Engineer: An aspartate on the bacterial sensory rhodopsin transducer sits between a serine and an arginine of our binder, an antibody Fv.

The target sequence is MTKHGAKIWYFVDGYLPEKIGSGPMEAHEALMILNPNAAAATVLLDFYFENKDPVKGIEVIVGAERVRALRLDHPGDIGDLKIPSLTQYSLRLRSDVDVVAQFGRLDTTQVNMAYYSCAGFCTSSENNEANK

The starting Fv is VH: DVQLQESGPSLVKPSQTLSLTCSVTGDTRDLLSWSWIRKFPGNRLEYMGYVFTGIKARYNPSLKSRISITRDTSKNQYYLDLNSVTTEDTATYYCANRHGEYWGQGTLVTVSA VL: DIVLTQSPATLSVTPGNSVSLSCRASQSIGRALHWYQQKSHESPRLLIKAASQRTSGIPSRFSGSGSGTDFTLSINSVETEDFGMYFCQQAADAIFTFGGGTKLEIK

Predicted starting complex, target first:
Amino acid sequence: MTKHGAKIWYFVDGYLPEKIGSGPMEAHEALMILNPNAAAATVLLDFYFENKDPVKGIEVIVGAERVRALRLDHPGDIGDLKIPSLTQYSLRLRSDVDVVAQFGRLDTTQVNMAYYSCAGFCTSSENNEANK
Amino acid sequence: DVQLQESGPSLVKPSQTLSLTCSVTGDTRDLLSWSWIRKFPGNRLEYMGYVFTGIKARYNPSLKSRISITRDTSKNQYYLDLNSVTTEDTATYYCANRHGEYWGQGTLVTVSA
Amino acid sequence: DIVLTQSPATLSVTPGNSVSLSCRASQSIGRALHWYQQKSHESPRLLIKAASQRTSGIPSRFSGSGSGTDFTLSINSVETEDFGMYFCQQAADAIFTFGGGTKLEIK
């Protein structure tokens, strides 16, 4: 029968916008993680960059039957990692239980703003590749 | 079919480090988190902690400065190290996957002078 | 920390009668509650996950109920092989703590 999500997710197009504008909405990117299981999920986030080594193994706990919304522009949400604006990065999510994840960006550099949402790519391959 | 087997010493002296190995066989492709649990005389269970993929471990706060759980994925083994043991650490030690679907047989460790 | 309190500590029953075992959480854990059976000289066995879902091979005389803070394991028509220890375990948080256990023994 159909699984509810996956243990491995990729979101390949991170690019934090500049925080420009005078309106009430702040430019940002967010990772949303839904844990529909009746057991807490342990999640590791791995960040990949164009010109430096990846930062791997940032831990996030998503409680049983809970959601987490993580701000990629808030270092406190991602293990004190600081991602500069206008820097291309990609994100891999590894979870010990199946989760559902989604990525979004709000860009406020134009008055009418732009929102980008990505469902990502997930995989069910568990042959130790998740450890690398 | 997944099988777990604990191994290590049955007798450890106070102040020493208790070191146990869990050997895992079978299809573990969906099992990424591995835990240690112990049962005291008097039938009380304590969840000691777990390791996720050999990278990140979490421990029961009651043990935090004394416990280490690690994994060697090349050997399909994971380990418990419990430092500075006392007679109160005498228990049957079990390895299990985090969600409790598979358990080892358990190994009794006695801490005695 | 989430504390689970099981009651009673010991429950004596004549085979054929039915019993209920209680587990109470110090804060709401939704459905994130598991029940284990441990017979003499055996490893713990997962009976019920997610408060009410029997695992494969568990007889229908076992049932779980409750959510939030109050949970019950019921055994209809207790059989002689059912005697032993019963533990609840919370799975709502990273460290999956156990309750103190209930010993089910022959009256």

Analyst: That is target Asp96. Numbering runs sequentially along each chain, and I call binder residues heavy or light; all others are the target's. Every structure and binding outcome here is computed, not measured.

Engineer: The best design so far is our reference. After heavy p.Thr53Leu, does the Fv bind more or less avidly?

Analyst: More avidly, by prediction, so this mutant becomes the reference. In CDR-H2, threonine rests against Asn131, whereas leucine reaches Arg94 and Ala130. Its larger nonpolar side chain probably suits the arginine's hydrocarbon stem.

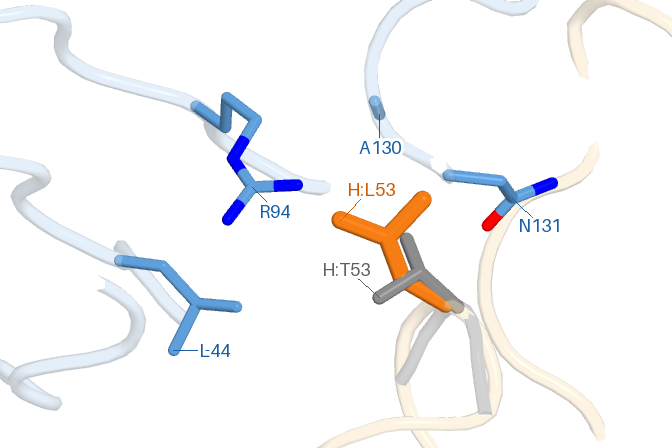
Heavy p.Thr53Leu, old side chain gray and new orange, with target Arg94, Ala130 and Asn131 in blue. Throughout, dashed lines are the polar contacts of just the one model drawn; a bond that most other predictions lack is treated as absent in the text.

Engineer: How do heavy p.Ser33Gln and p.Leu53Met alter the interaction?

Analyst: The predicted interaction is greatly diminished. Heavy Ser33 hydrogen-bonds to Asp96, and glutamine may be too long there. The mutant cannot be placed reliably, however, and either edit could be responsible.

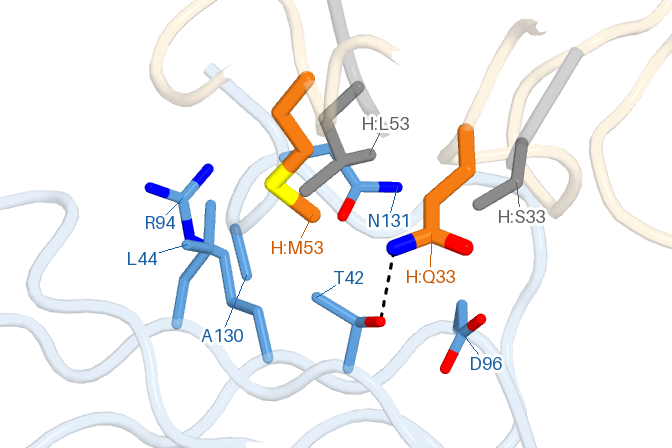
Heavy p.Ser33Gln and p.Leu53Met, with target Arg94 and Asp96.

Engineer: Is the mutant with light p.Ala92Gln and p.Asp93Gly worse at binding than the reference?

Analyst: No, it is predicted to be better, and both CDR-L3 edits stay. Glutamine keeps alanine's backbone hydrogen bond with Ala64, adding packing and a side-chain bond to that backbone. Light position 93 only grazes Ala40 either way. The glutamine offers a plausible explanation, but its effect is not isolated.

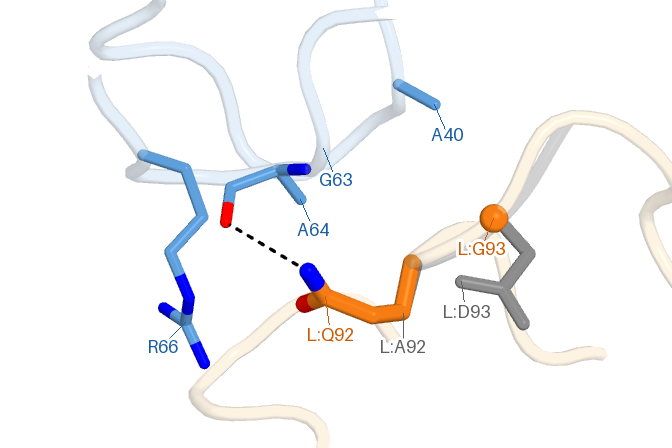
Light p.Ala92Gln and p.Asp93Gly, with target Ala40 and Ala64.

Engineer: Your verdict on heavy p.Phe52Tyr with p.Arg98Ser: tighter, looser or the same?

Analyst: Far looser in the model, with no dependable arrangement. Serine gives up the arginine's salt bridge to Asp96 and hydrogen bond to Thr42, while tyrosine adds a hydroxyl to a closely surrounded ring. Either could hurt.

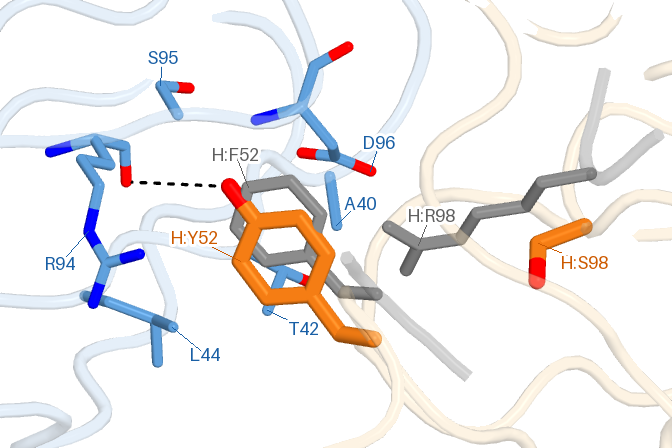
Heavy p.Phe52Tyr and p.Arg98Ser, with target Thr42, Leu44 and Asp96.

Engineer: With heavy p.Arg58Ile and light p.Ala32Val, is binding more or less avid?

Analyst: Less avid, the prediction suggests. Isoleucine still touches Glu59 but loses the arginine's salt bridge to it and contact with Ile61. Valine reaches beyond Ala38 to Ala64 and Glu65, and heavy Lys56 takes up a bridge to Glu59, apparently without making up the difference.

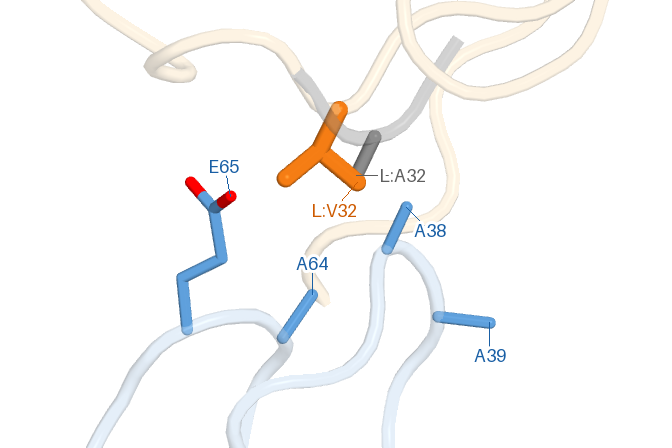
Light p.Ala32Val, with target Ala38, Ala64 and Glu65.

Engineer: What do heavy p.Ser33Thr and light p.Gly30Pro do to the interaction?

Analyst: They leave it about unaltered in the model, so the reference stands. Threonine preserves the hydrogen bond to Asp96, suggesting that either small hydroxyl residue serves. Proline merely brushes Glu65 and Arg66, where glycine has no lasting contact.

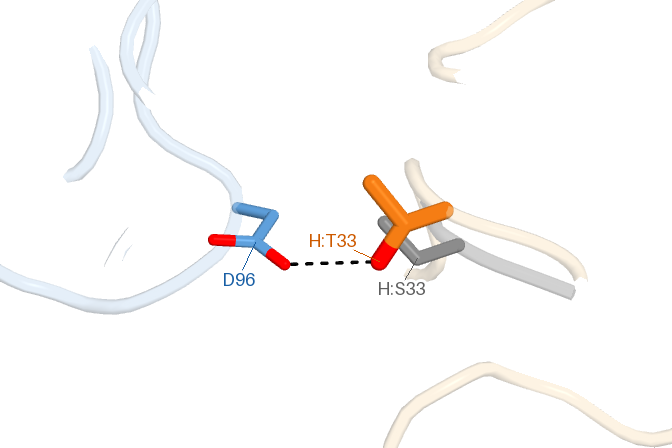
Heavy p.Ser33Thr, with target Asp96.

Engineer: Is heavy p.Leu53Ser with light p.Gln92Ala worse than the reference?

Analyst: Yes, predicted binding is far worse. Serine loses leucine's packing against Arg94, and alanine retains only the backbone-to-backbone bond with Ala64. Both losses may contribute.

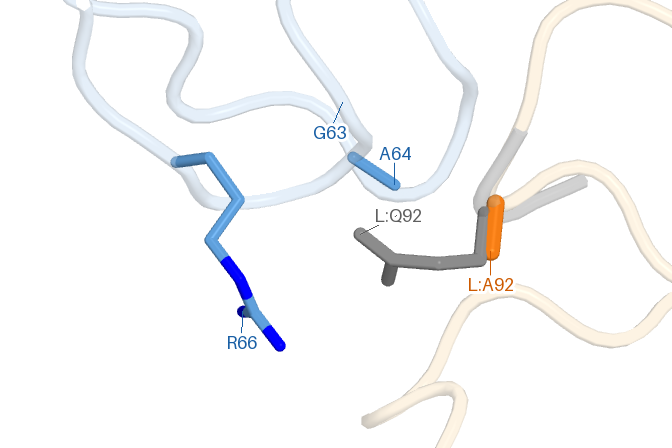
Light p.Gln92Ala, with target Gly63, Ala64 and Arg66.

Engineer: Tighter, looser or the same for heavy p.Leu53Thr with light p.Ala94Pro?

Analyst: Looser, as computed. Proline meets Ile61 as alanine does, but threonine leaves Arg94 and only skims Leu44. That fits leucine's earlier advantage, though proline may carry its own cost.

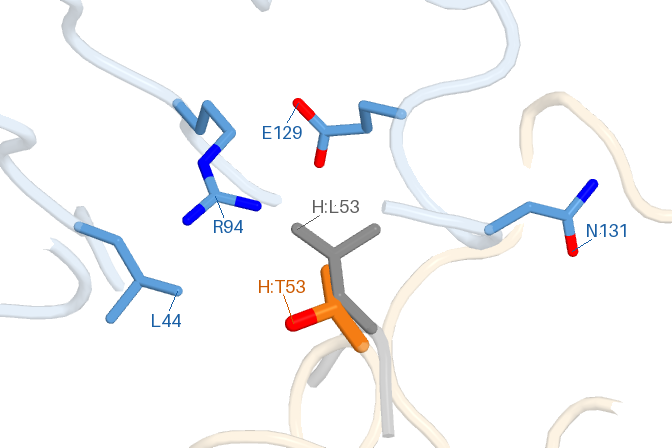
Heavy p.Leu53Thr, with target Leu44 and Arg94.

Engineer: After heavy p.Phe52Trp, does the Fv bind more or less avidly?

Analyst: Much less avidly, by prediction. Both rings contact Thr42, Leu44, Arg94, Ser95 and Asp96. Elsewhere, though, heavy Leu53 leaves Arg94, heavy Arg98 loses its bond to Thr42, and light Gln92 loses its backbone bond with Ala64. The bulkier ring probably shifts the fit.

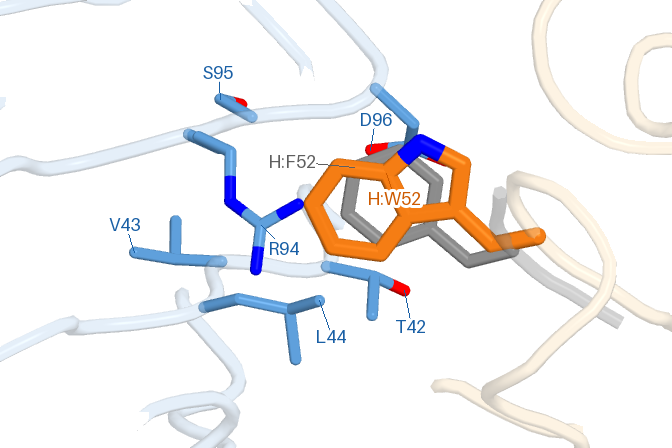
Heavy p.Phe52Trp, with target Thr42, Leu44, Arg94 and Asp96.

Engineer: How do heavy p.Asp30Glu and light p.Ala32Leu change the interaction?

Analyst: It is sharply diminished in the prediction, which yields no trustworthy placement. In the reference, the aspartate hydrogen-bonds to Ser125 and the alanine lies against Ala38. Both edits lengthen a side chain, so crowding is possible at either spot.

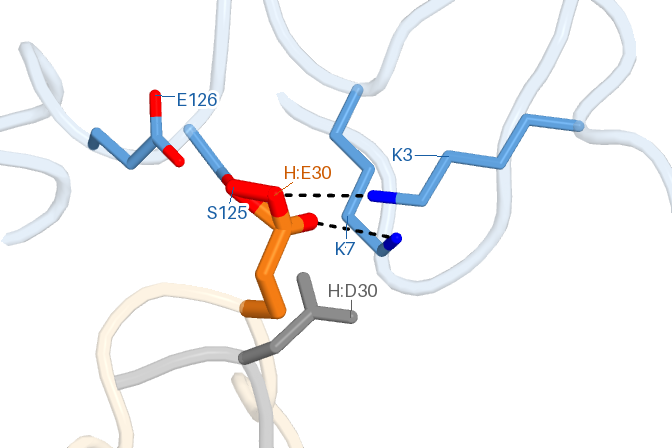
Heavy p.Asp30Glu, with target Lys7 and Ser125.

Engineer: Does light p.Ala50Val bind worse than the reference?

Analyst: Yes, it is expected to. This CDR-L2 alanine hardly reaches Ala38, while valine presses against it. The contacts alone don't explain the decline.

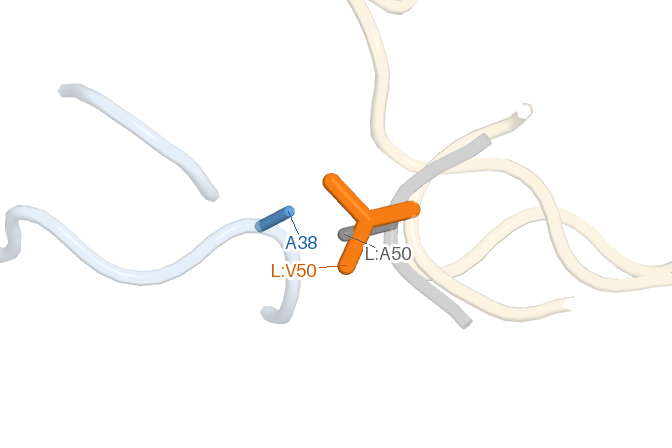
Light p.Ala50Val, with target Ala38.

Engineer: What is the verdict on heavy p.Phe52Glu?

Analyst: Far looser, as modelled, and the complex is too uncertain to read. Glutamate removes the ring lying across Thr42, Leu44 and Arg94, and would bring a negative charge near Asp96, probably repelling it.

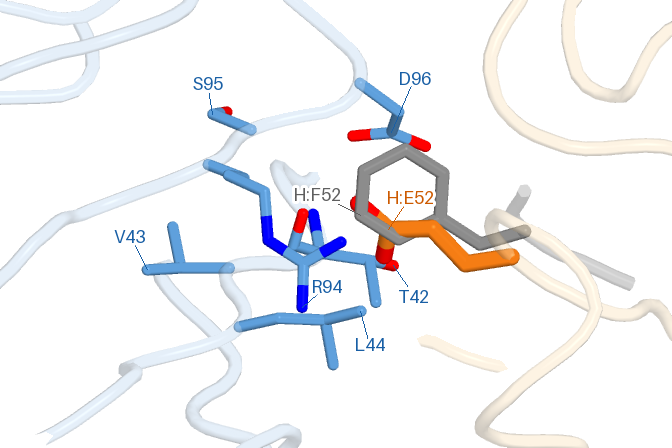
Heavy p.Phe52Glu, with target Thr42, Leu44, Arg94 and Asp96.

Engineer: Is binding more or less avid after light p.Ala32Pro?

Analyst: Much less avid, the model suggests. Proline keeps the Ala38 contact and adds Ala64, so lost packing is no explanation. Its rigid backbone may suit CDR-L1 poorly.

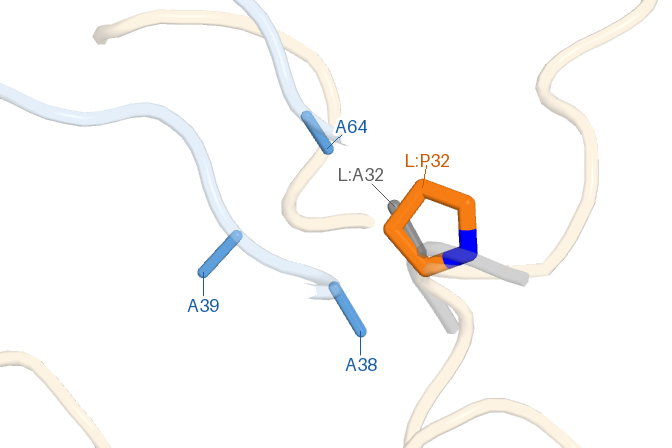
Light p.Ala32Pro, with target Ala38 and Ala64.

Engineer: How does heavy p.Tyr50Asp affect the interaction?

Analyst: The computed interaction is diminished. Tyrosine both leans on Thr42 and hydrogen-bonds to it. Aspartate makes no consistent contact, presumably because it is too short.

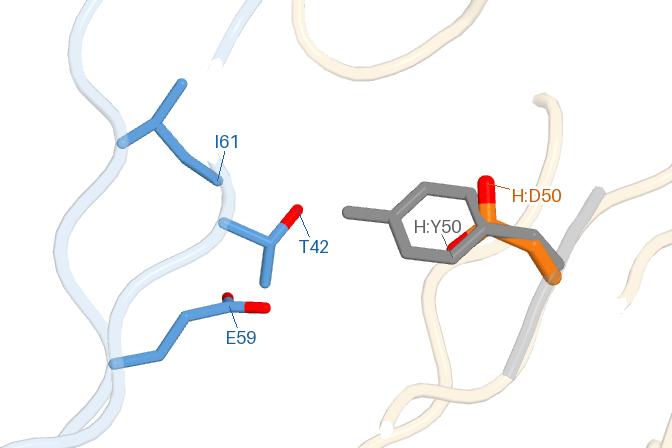
Heavy p.Tyr50Asp, with target Thr42, Glu59 and Ile61.

Engineer: Is the mutant with light p.Arg31Thr and p.Gln92Ala worse than the reference?

Analyst: Yes, its predicted binding is worse. Threonine hydrogen-bonds to Glu65 but lacks the arginine's salt bridge there and its packing against Ala38. Alanine again drops the side-chain contacts with Ala64, so the cost cannot be assigned to one edit.

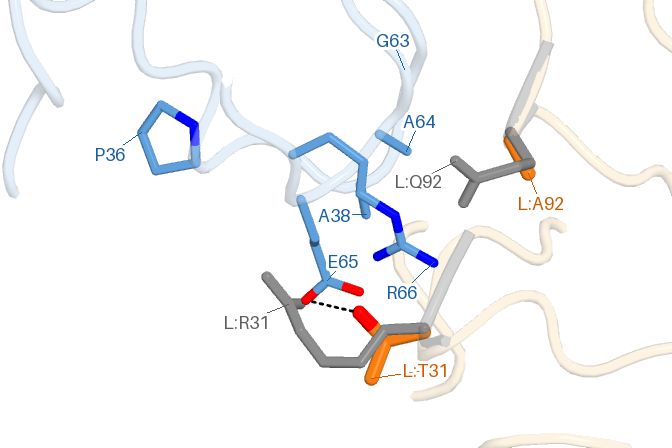
Light p.Arg31Thr and p.Gln92Ala, with target Ala38, Ala64 and Glu65.

Engineer: Heavy p.Lys56Val with p.His99Phe: tighter, looser or the same?

Analyst: Tighter, by prediction, making this the reference. Valine keeps lysine's contact with Leu44 and adds Glu59. In CDR-H3, histidine meets only Val97, while phenylalanine also covers Ala39 and Asp96. Heavy Arg98 and light His34 gain hydrogen bonds to the backbones of Ala40 and Ala38, respectively. Nonpolar side chains may seat the Fv more snugly, but the credit belongs to the pair.

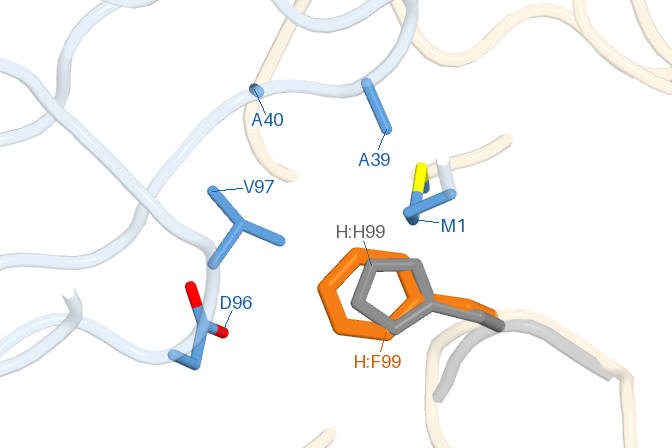
Heavy p.His99Phe, with target Ala39, Asp96 and Val97.

Engineer: After heavy p.Arg29Gly and p.Leu53Phe, does it bind more or less avidly?

Analyst: Less avidly, according to the model. Glycine loses the arginine's contact with Glu126, and phenylalanine keeps Arg94 but not Asn131, which leucine touches in the current reference. Either loss could matter.

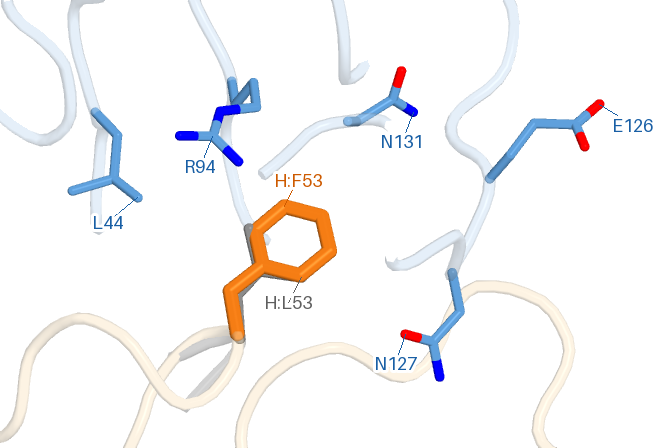
Heavy p.Leu53Phe, with target Arg94, Glu126 and Asn131.

Engineer: Which design comes out best overall?

Analyst: The one carrying heavy p.Thr53Leu, p.Lys56Val and p.His99Phe with light p.Ala92Gln and p.Asp93Gly. It is predicted to bind far better than the start, with a confidently modelled interface.

Its sequence is VH: DVQLQESGPSLVKPSQTLSLTCSVTGDTRDLLSWSWIRKFPGNRLEYMGYVFLGIVARYNPSLKSRISITRDTSKNQYYLDLNSVTTEDTATYYCANRFGEYWGQGTLVTVSA VL: DIVLTQSPATLSVTPGNSVSLSCRASQSIGRALHWYQQKSHESPRLLIKAASQRTSGIPSRFSGSGSGTDFTLSINSVETEDFGMYFCQQAQGAIFTFGGGTKLEIK

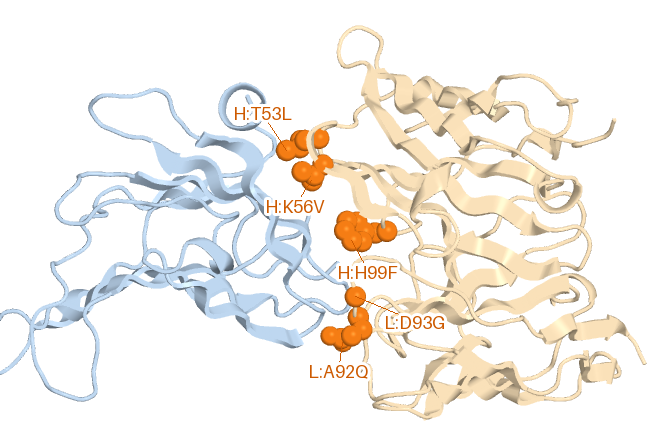
The final complex, target pale blue and binder pale orange, with side chains that differ from the start as orange spheres.

Engineer: So what does this target want from a binder?

Analyst: The predictions favor phenylalanine at heavy 52, spanning the strands that carry Thr42 and Arg94, with heavy Tyr50 bonding to Thr42. Around Asp96, they favor a small hydroxyl residue at heavy 33 and arginine at heavy 98. Leucine beats threonine at heavy 53, and heavy Val56 and Phe99 help as a pair.

Farther out, the favored designs keep heavy Arg58 opposite Glu59 and light Arg31 opposite Glu65. Light Gln92, accompanied by light Gly93, holds the backbone of Ala64.

The predictions argue against tryptophan or glutamate at heavy 52 and aspartate at heavy 50. Mutants that remove an interface arginine also fare worse, though each carries another edit. Facing Ala38, alanine remains the preferred choice at light 32 and 50, where extra contact does not bring better predicted binding.